Researcher: The target is a DUF1905 domain-containing protein from Actinomycetes, possibly just one domain of it. The site is a patch of strands and neighbouring loops, and the binder is a nanobody, numbered sequentially rather than by an antibody scheme.

Target sequence: MEEKKFTAKLETTADDGAWTYITWPESAEFFGTRKSVKVAGTIDGQEFKTSFLPMGGGVHMLPVKAAILSAIDKKAGDTVEVHLKERL

Starting nanobody: EVQLVESGGGLVQAGGSLRLSCAASGSISGFLLSRWYRQAPGKQRELVASILGDDMTNYVDSVKGRFTISRDNAENTLYLQMNSLKPEDTAVYYCWDLLAGDINVDYWGQGTQVTVSS

Computed backbone of the complex, before any changes:
Amino acid sequence: MEEKKFTAKLETTADDGAWTYITWPESAEFFGTRKSVKVAGTIDGQEFKTSFLPMGGGVHMLPVKAAILSAIDKKAGDTVEVHLKERL
Amino acid sequence: EVQLVESGGGLVQAGGSLRLSCAASGSISGFLLSRWYRQAPGKQRELVASILGDDMTNYVDSVKGRFTISRDNAENTLYLQMNSLKPEDTAVYYCWDLLAGDINVDYWGQGTQVTVSS
């Protein structure tokens, strides 16, 4: 997989606030699929391995774990830099 | 048409266990977000547990450590394992699923009764 960097805003689920995530509107085009895609990379330099989950309309969401949010001292509303390094 | 069918409810003594299942009838590509809700007589429906993707879970505090939500991708079935049941867990339990790949499409089950006797 080609490496990719982009910025995204941290969002939270509207009805329960249980999840912090980012969205990537170009994701299905980049990955060539509308199915889940497991990836490795960094968010503000913090390493992660997780899946982009399909939302519809060619958009995926990427959940961001609490440990990462704590390490970068950020919350919903803040902007992060995502660096996708490999597709797993 | 896709329908969700809950099963596994019933009457159980306090301290007992039940496992609820929610199977999708019909052809479905999968679910993005799944939840269990419950509604006791005369009360508002409340969220109990949720699962995002394969394994990201969340629980209301009153069931934390006692209930476990899970999904079997091979059977496309949502589960709620309920341990250490209490009379206050008595309710009709509903499953809810959000379609993967189209967040404007969701499905509700018709409910299964759980009754916990003291």

Modeller: Every structure and every change in binding here is predicted, and none is measured. Initially, the nanobody's CDR1 and CDR2 cover the target's Trp19, Leu53, Met61 and Pro63. CDR1 also reaches the target's Asp15 and Asp16, while CDR3 runs alongside its Pro54 and Met55. Each variant is built on the incumbent, the best design so far, and compared with it.

Researcher: In CDR2, Gly53 grazes the target's Leu53, and Thr57 grazes its Trp19. What do Gly53→Asn and Thr57→His do?

Modeller: The variant ranks far lower, with no reliable binding arrangement. Glycine may supply room or a backbone turn that larger residues cannot, though either substitution could be responsible.

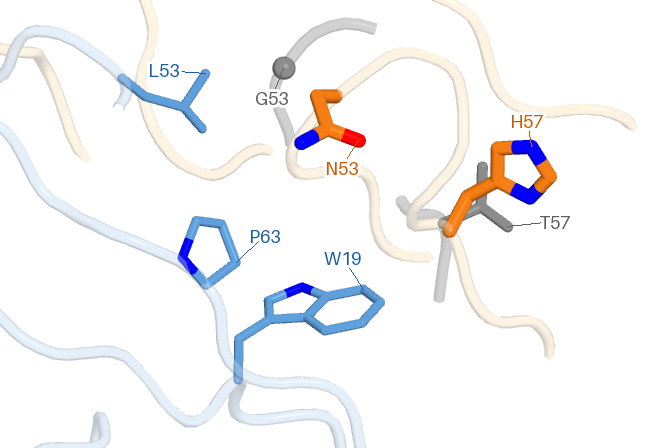
Gly53→Asn and Thr57→His near the target's Trp19, Leu53 and Pro63, with old side chains gray, new ones orange and target residues blue. Here and below, any dashes link polar atoms that lie close in one sampled model; the text follows the consensus of the predictions, so the two can differ.

Researcher: And Asp54→Glu with Thr57→Ile? Asp54, also in CDR2, has no lasting target contact.

Modeller: That pair ranks lower and cannot be placed with confidence. Neither original residue touches much, so the contacts leave this unexplained.

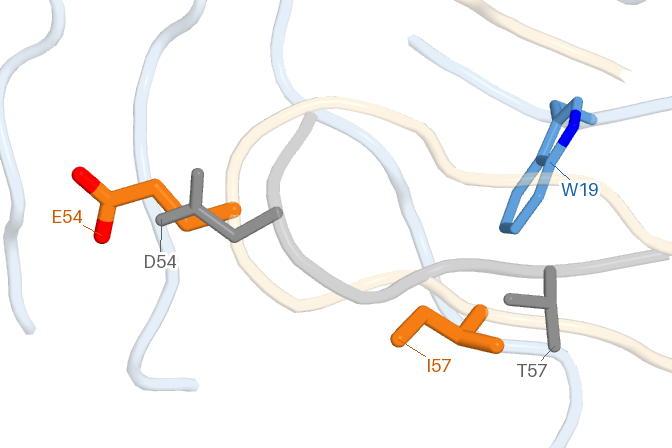
Asp54→Glu and Thr57→Ile beside the target's Trp19.

Researcher: Met56 in CDR2 rests on the target's Trp19 and Pro63, while Asp102 in CDR3 brushes its Met55 and Gly56. What about Met56→Leu with Asp102→Arg?

Modeller: It ranks far lower, and its placement is uncertain. Leucine preserves hydrophobic character, so the charge reversal is the likelier culprit, but that is an inference.

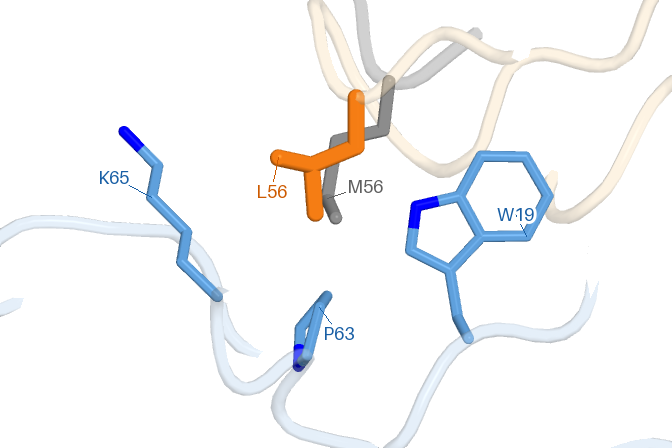
Met56→Leu near the target's Trp19, Pro63 and Lys65.

Researcher: Take Arg35→Leu with Leu52→Phe. Arg35 in CDR1 forms salt bridges with the target's Asp15 and Asp16, and Leu52 in CDR2 nestles among its Trp19, Leu53, Met61 and Pro63.

Modeller: Together they rank far lower, without a dependable pose. Leucine offers the aspartates no polar partner, and phenylalanine may crowd a snug hydrophobic patch.

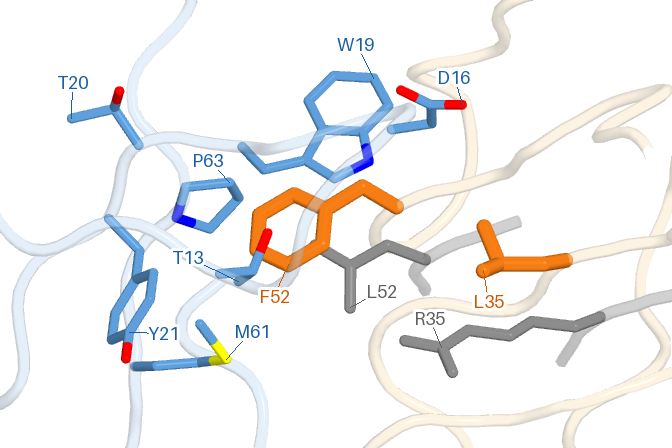
Arg35→Leu and Leu52→Phe with target residues including Asp16, Trp19, Met61 and Pro63.

Researcher: In CDR3, Gly101 makes a backbone hydrogen bond with the target's Pro54. How does Gly101→Lys fare with Asp102→Tyr?

Modeller: This variant ranks far lower, and no clear docking emerges. Backbone pairing requires a close approach, which two large side chains could obstruct.

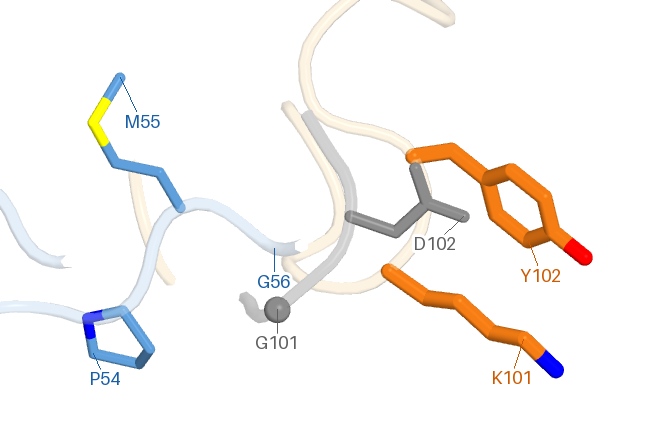
Gly101→Lys and Asp102→Tyr, laid onto the incumbent's pose near the target's Pro54, Met55 and Gly56.

Researcher: What of Arg35→Ile with Ile103→Thr? Ile103 in CDR3 lies against the target's Met55 and hydrogen-bonds to its backbone.

Modeller: The result ranks lower, with its position unresolved. Again a nonpolar residue replaces the aspartates' partner, which may be costly, although threonine's share is unknown.

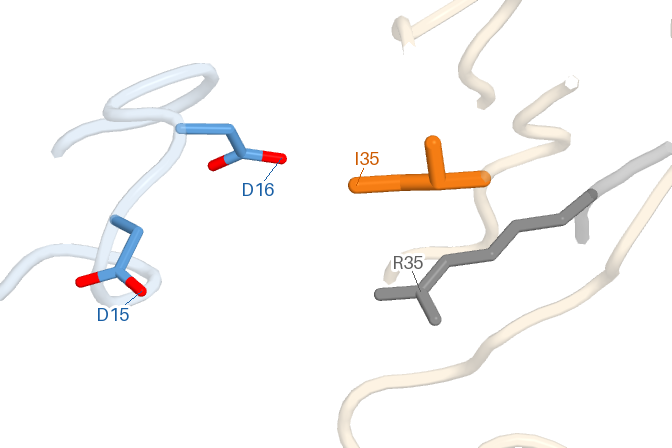
Arg35→Ile by the target's Asp15 and Asp16.

Researcher: Ser50 in CDR2 only skims the target's Trp19. Suppose Ser50→Gly accompanies Gly53→Asp.

Modeller: The design ranks far lower and lacks a trustworthy pose. Aspartate would put a charge near the target's hydrophobic Leu53, and both Gly53 replacements fit a need for glycine without proving it.

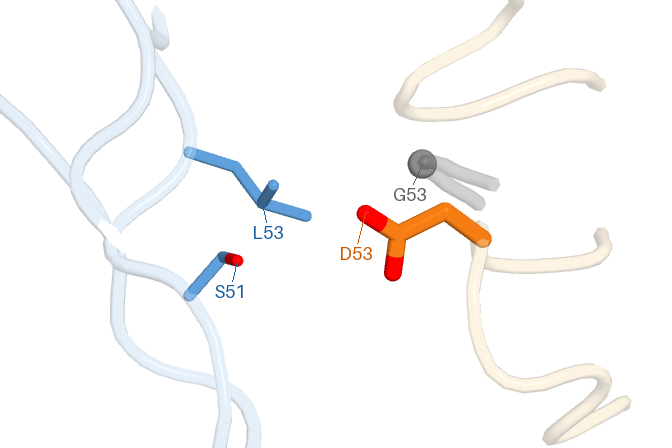
Gly53→Asp near the target's Ser51 and Leu53.

Researcher: How about Phe31→Tyr with Asn58→Thr? Phe31 in CDR1 makes no consistent contact, while Asn58 in CDR2 leans on the target's Trp19.

Modeller: They rank lower, with no convincing placement. Threonine branches close to the backbone and may cover the tryptophan less well.

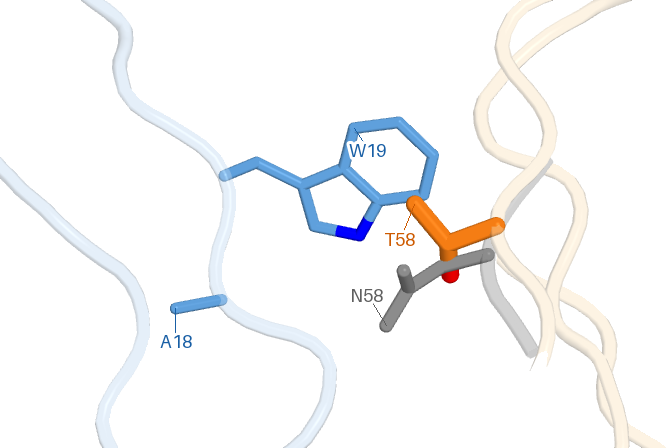
Asn58→Thr beside the target's Ala18 and Trp19.

Researcher: Consider Leu52→Trp, in the middle of the hydrophobic patch, with Asp102→Leu at its edge by the target's Met55.

Modeller: That ranks far lower, and the complex is poorly defined. Tryptophan may be too large for the space leucine fills.

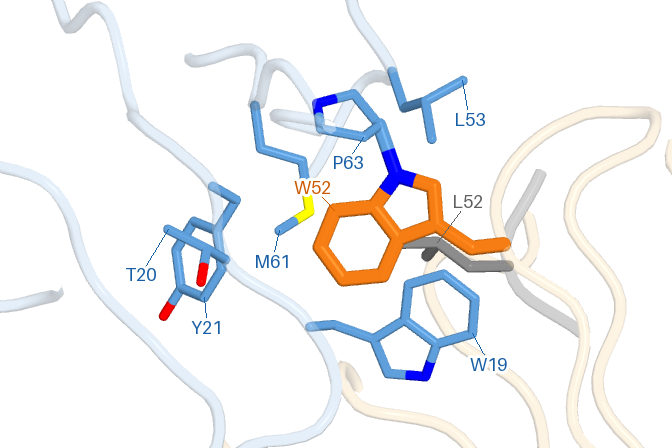
Leu52→Trp among target residues including Trp19, Leu53, Met61 and Pro63.

Researcher: Leu32 in CDR1 sits against the target's Leu53 and Met61. What happens with Leu32→Phe and Gly101→Phe, the latter at the backbone contact with its Pro54?

Modeller: The pair ranks far lower and finds no secure pose. Either ring could hold the two surfaces apart.

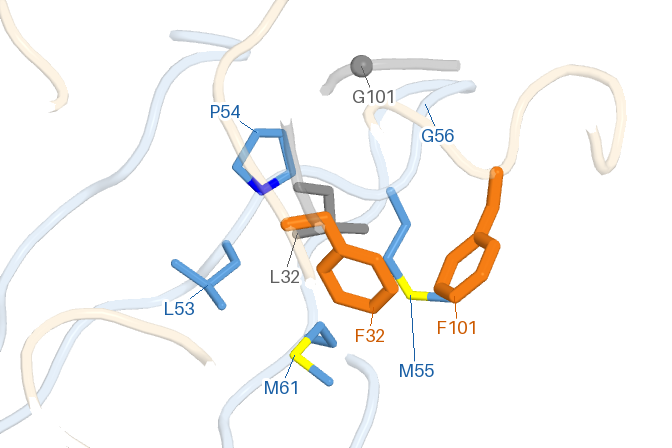
Leu32→Phe and Gly101→Phe near the target's Leu53, Pro54, Met55, Gly56 and Met61.

Researcher: And Leu32→Phe with Leu52→Met? Both leucines touch the target's Leu53 and Met61.

Modeller: This too ranks far lower, with uncertain docking. Both replacements are hydrophobic, which suggests that shape matters here as well as greasiness.

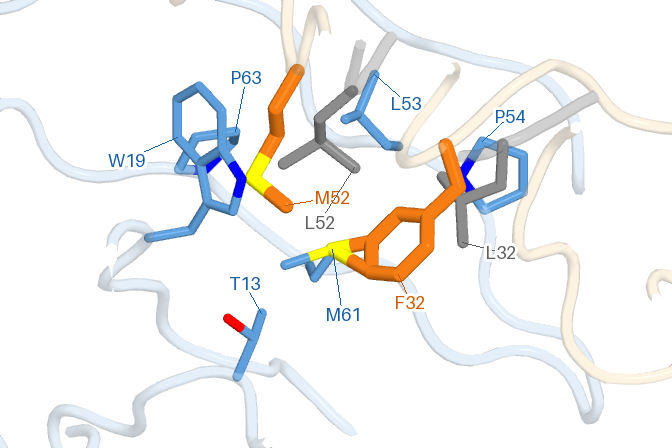
Leu32→Phe and Leu52→Met with target residues including Trp19, Leu53, Met61 and Pro63.

Researcher: What about Asn58→Lys, against the target's Trp19, with Asn104→Leu? Asn104 in CDR3 has no regular partner.

Modeller: This variant ranks higher and becomes the incumbent, carrying both forward. Lys58 lies on the target's Gly17 and Trp19, and Leu104 meets its Met55, which the binder's Ile103 releases. The binder's Leu33 also gains the target's Trp19, Asp54 hydrogen-bonds to the target's Ser51, and Asp55 forms a salt bridge with the target's Lys65. Lysine's long carbon chain plausibly suits the ring, and leucine the methionine, but the credit cannot be divided.

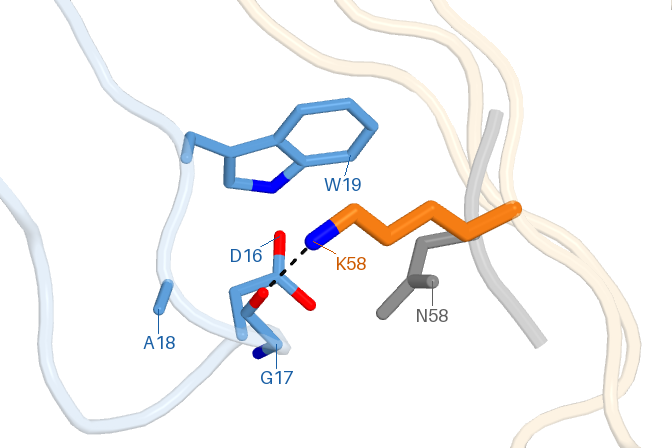
Asn58→Lys beside the target's Asp16, Gly17, Ala18 and Trp19.

Researcher: Ile103 now has no stable contact, and Gly30 in CDR1 grazes the target's Ser36 and Pro54. How do Gly30→Ser and Ile103→Gly fare?

Modeller: They rank higher, and both enter the incumbent. Ser30 brushes the target's Pro54, and Gly103 its Gly56 and Gly57. The binder's Leu32 gains the target's Met55, and Gly101 pairs its backbone with the target's Gly57, though the new polar contacts of the binder's Asp54 and Asp55 disappear. Removing an idle side chain may let CDR3 settle closer.

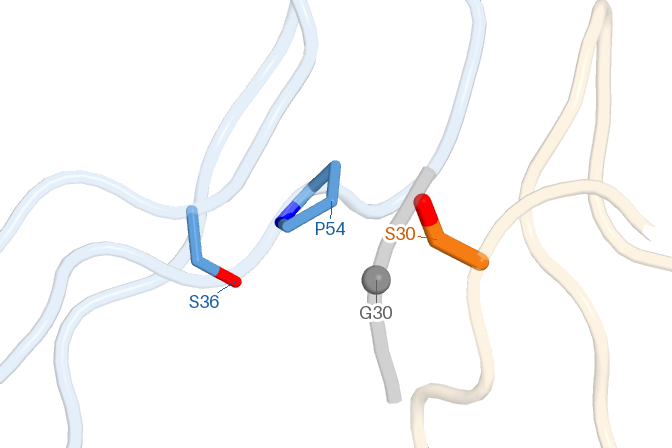
Gly30→Ser near the target's Ser36 and Pro54.

Researcher: What if Gly103→Ile and Leu104→Asn restore the original CDR3? Gly103 lightly touches the target's glycines, and Leu104 covers its Met55.

Modeller: The reversal ranks far lower. Ile103 regains the target's Met55, but the binder's Asn104, Leu32 and Ala100 are all left without it, and Gly101 shifts its hydrogen bond back to the target's Pro54. Since Ser30 and Lys58 remain, the Gly103 and Leu104 pair evidently matters, probably by enclosing that methionine better.

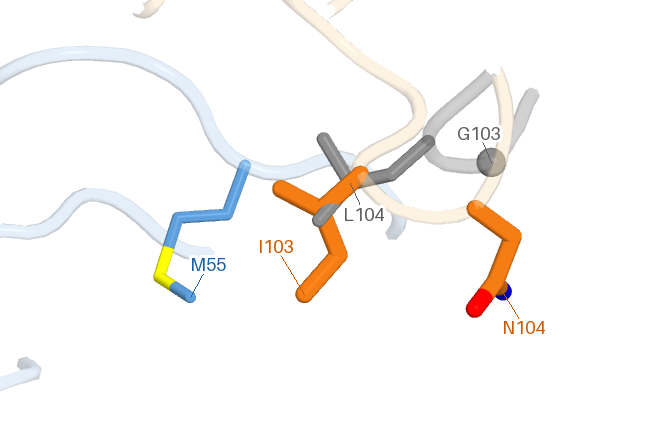
Gly103→Ile and Leu104→Asn near the target's Met55, with the old binder laid onto the new pose.

Researcher: Take Arg35→Asn with Met56→Leu. Arg35 still pairs with the target's two aspartates, and Met56 rests on its Trp19 and Pro63.

Modeller: The combination ranks higher, so the incumbent takes both. Asn35 hydrogen-bonds to the target's Asp15, and Leu56 keeps methionine's two partners. The binder's Leu33 gains the target's Thr13 and Asp15, and framework Tyr37 reaches its Asp16, while CDR3 loses backbone bonds to its Gly57. A short polar residue may let that acidic loop approach while still offering a hydrogen bond. Leu56 is evidently acceptable here, adding to the earlier suspicion of Asp102→Arg.

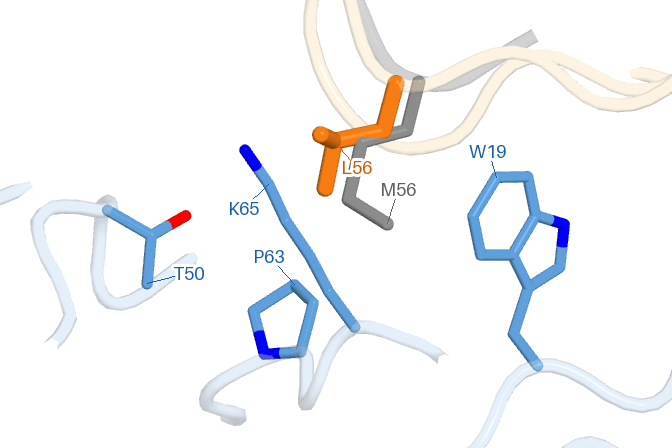
Met56→Leu near the target's Trp19, Thr50, Pro63 and Lys65.

Researcher: Lys58 now hydrogen-bonds to the backbone of the target's Gly17 and covers its Trp19, which Thr57 only grazes. What do Thr57→Phe and Lys58→Gln do?

Modeller: They rank about level with the incumbent, which stays. Phe57 makes little contact, while Gln58 keeps the target's Trp19 and bonds to its Ala18 backbone instead. The binder's Leu33 and Asn35 lose their contacts with the target's Asp15. Position 58 seems to need reach and a hydrogen-bond donor more than charge.

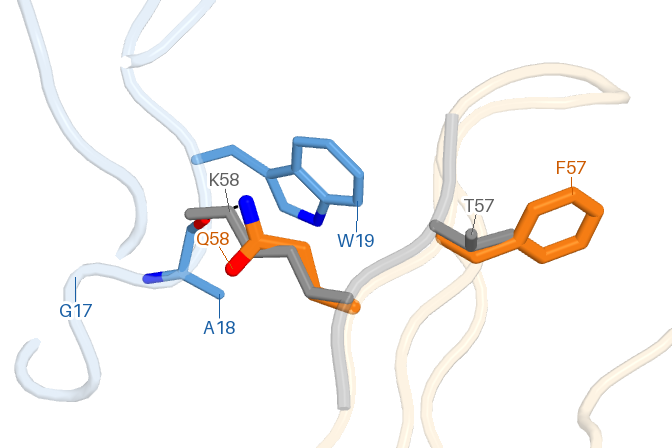
Thr57→Phe and Lys58→Gln by the target's Gly17, Ala18 and Trp19.

Researcher: And Ser30→Ala with Ser50→Gln? Ser30 skims the target's Pro54, while Ser50 now both touches and hydrogen-bonds to its Trp19.

Modeller: That variant ranks lower. Both positions keep those contacts, but the binder's Leu33 loses the target's Thr13, Asp15 and Trp19. The longer glutamine may nudge that loop away.

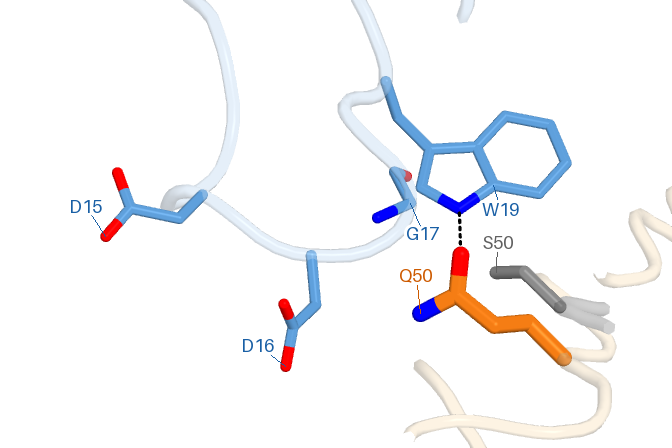
Ser50→Gln near the target's Asp15, Asp16, Gly17 and Trp19.

Researcher: How about Leu32→Val with Leu56→Phe? Leu32 contacts the target's Leu53 and Met61, and Leu56 its Trp19 and Pro63.

Modeller: These rank far lower. Phe56 extends to the target's Val64 and Lys65, but Val32 loses its Met61 and only skims its Leu53 and Pro54. The binder's Leu33 and Asn35 also let go of the target's Asp15. Valine may be too short, or phenylalanine may tilt the interface.

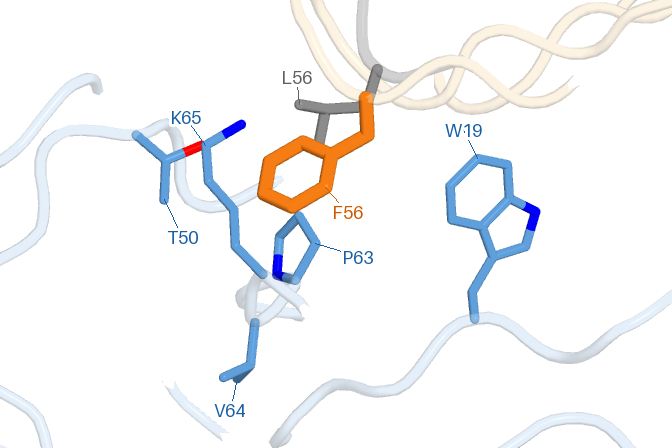
Leu56→Phe near the target's Trp19, Thr50, Pro63, Val64 and Lys65.

Researcher: What about Ser30→Leu with Gly101→Ser? Ser30 brushes the target's Pro54, and Gly101 its Gly56 and Gly57.

Modeller: The design ranks far lower, and the nanobody shifts. Neither new residue holds a contact, and the binder's Asn35 loses its bond to the target's Asp15. As with lysine and phenylalanine at 101, losing glycine may disturb the loop, though Leu30 could contribute.

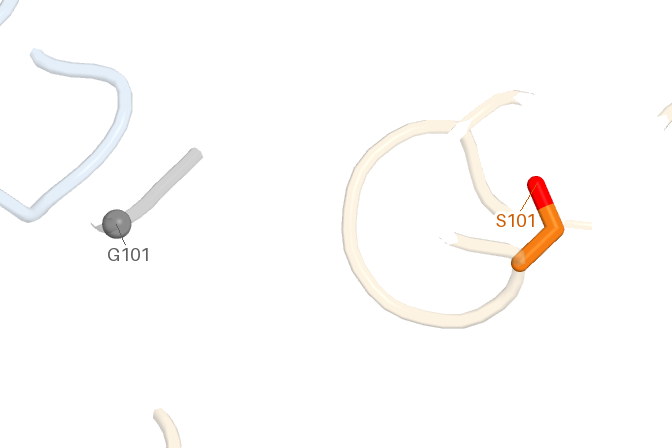
Gly101→Ser, with the old binder laid onto the new pose and no target residue close enough to draw.

Researcher: Which design is best overall?

Modeller: The one carrying Gly30→Ser, Arg35→Asn, Met56→Leu, Asn58→Lys, Ile103→Gly and Asn104→Leu. It ranks far higher than the start in predicted binding, and its modelled interface is moderately confident.

Final nanobody: EVQLVESGGGLVQAGGSLRLSCAASGSISSFLLSNWYRQAPGKQRELVASILGDDLTKYVDSVKGRFTISRDNAENTLYLQMNSLKPEDTAVYYCWDLLAGDGLVDYWGQGTQVTVSS

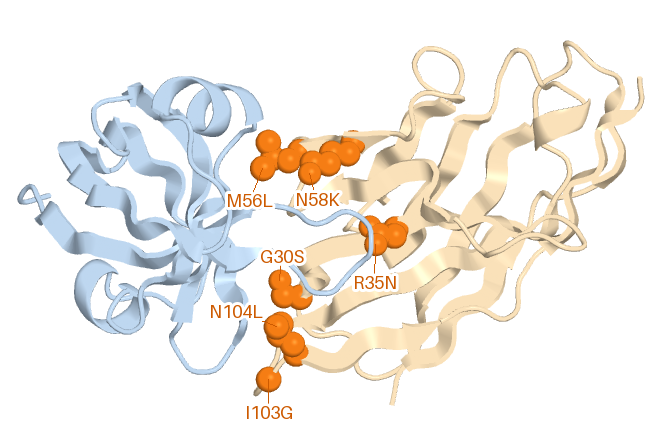
The whole final complex, with the target pale blue, the binder pale orange and side chains that differ from the start as orange spheres.

Researcher: So what does this target want from a binder?

Modeller: The predictions favor leucines at binder positions 32, 52 and 56, covering the target's Trp19, Leu53, Met61 and Pro63. That tryptophan also suits the binder's Leu33, a small polar residue at 50 and a long hydrogen-bond donor at 58. The target's Asp15 and Asp16 are best met by Asn35, supported by the binder's Tyr37, Leu47 and Trp96. Its Met55 favors the binder's Ala100 and Leu104, with glycines at 101 and 103.

Since substitutions come in pairs, the cautions for single positions are inferences. In the binder, the predictions argue against aromatic rings at 32, 52 and 56, nonpolar residues at 35, a longer side chain at 50, and replacing Gly53, Gly101 or Asp102.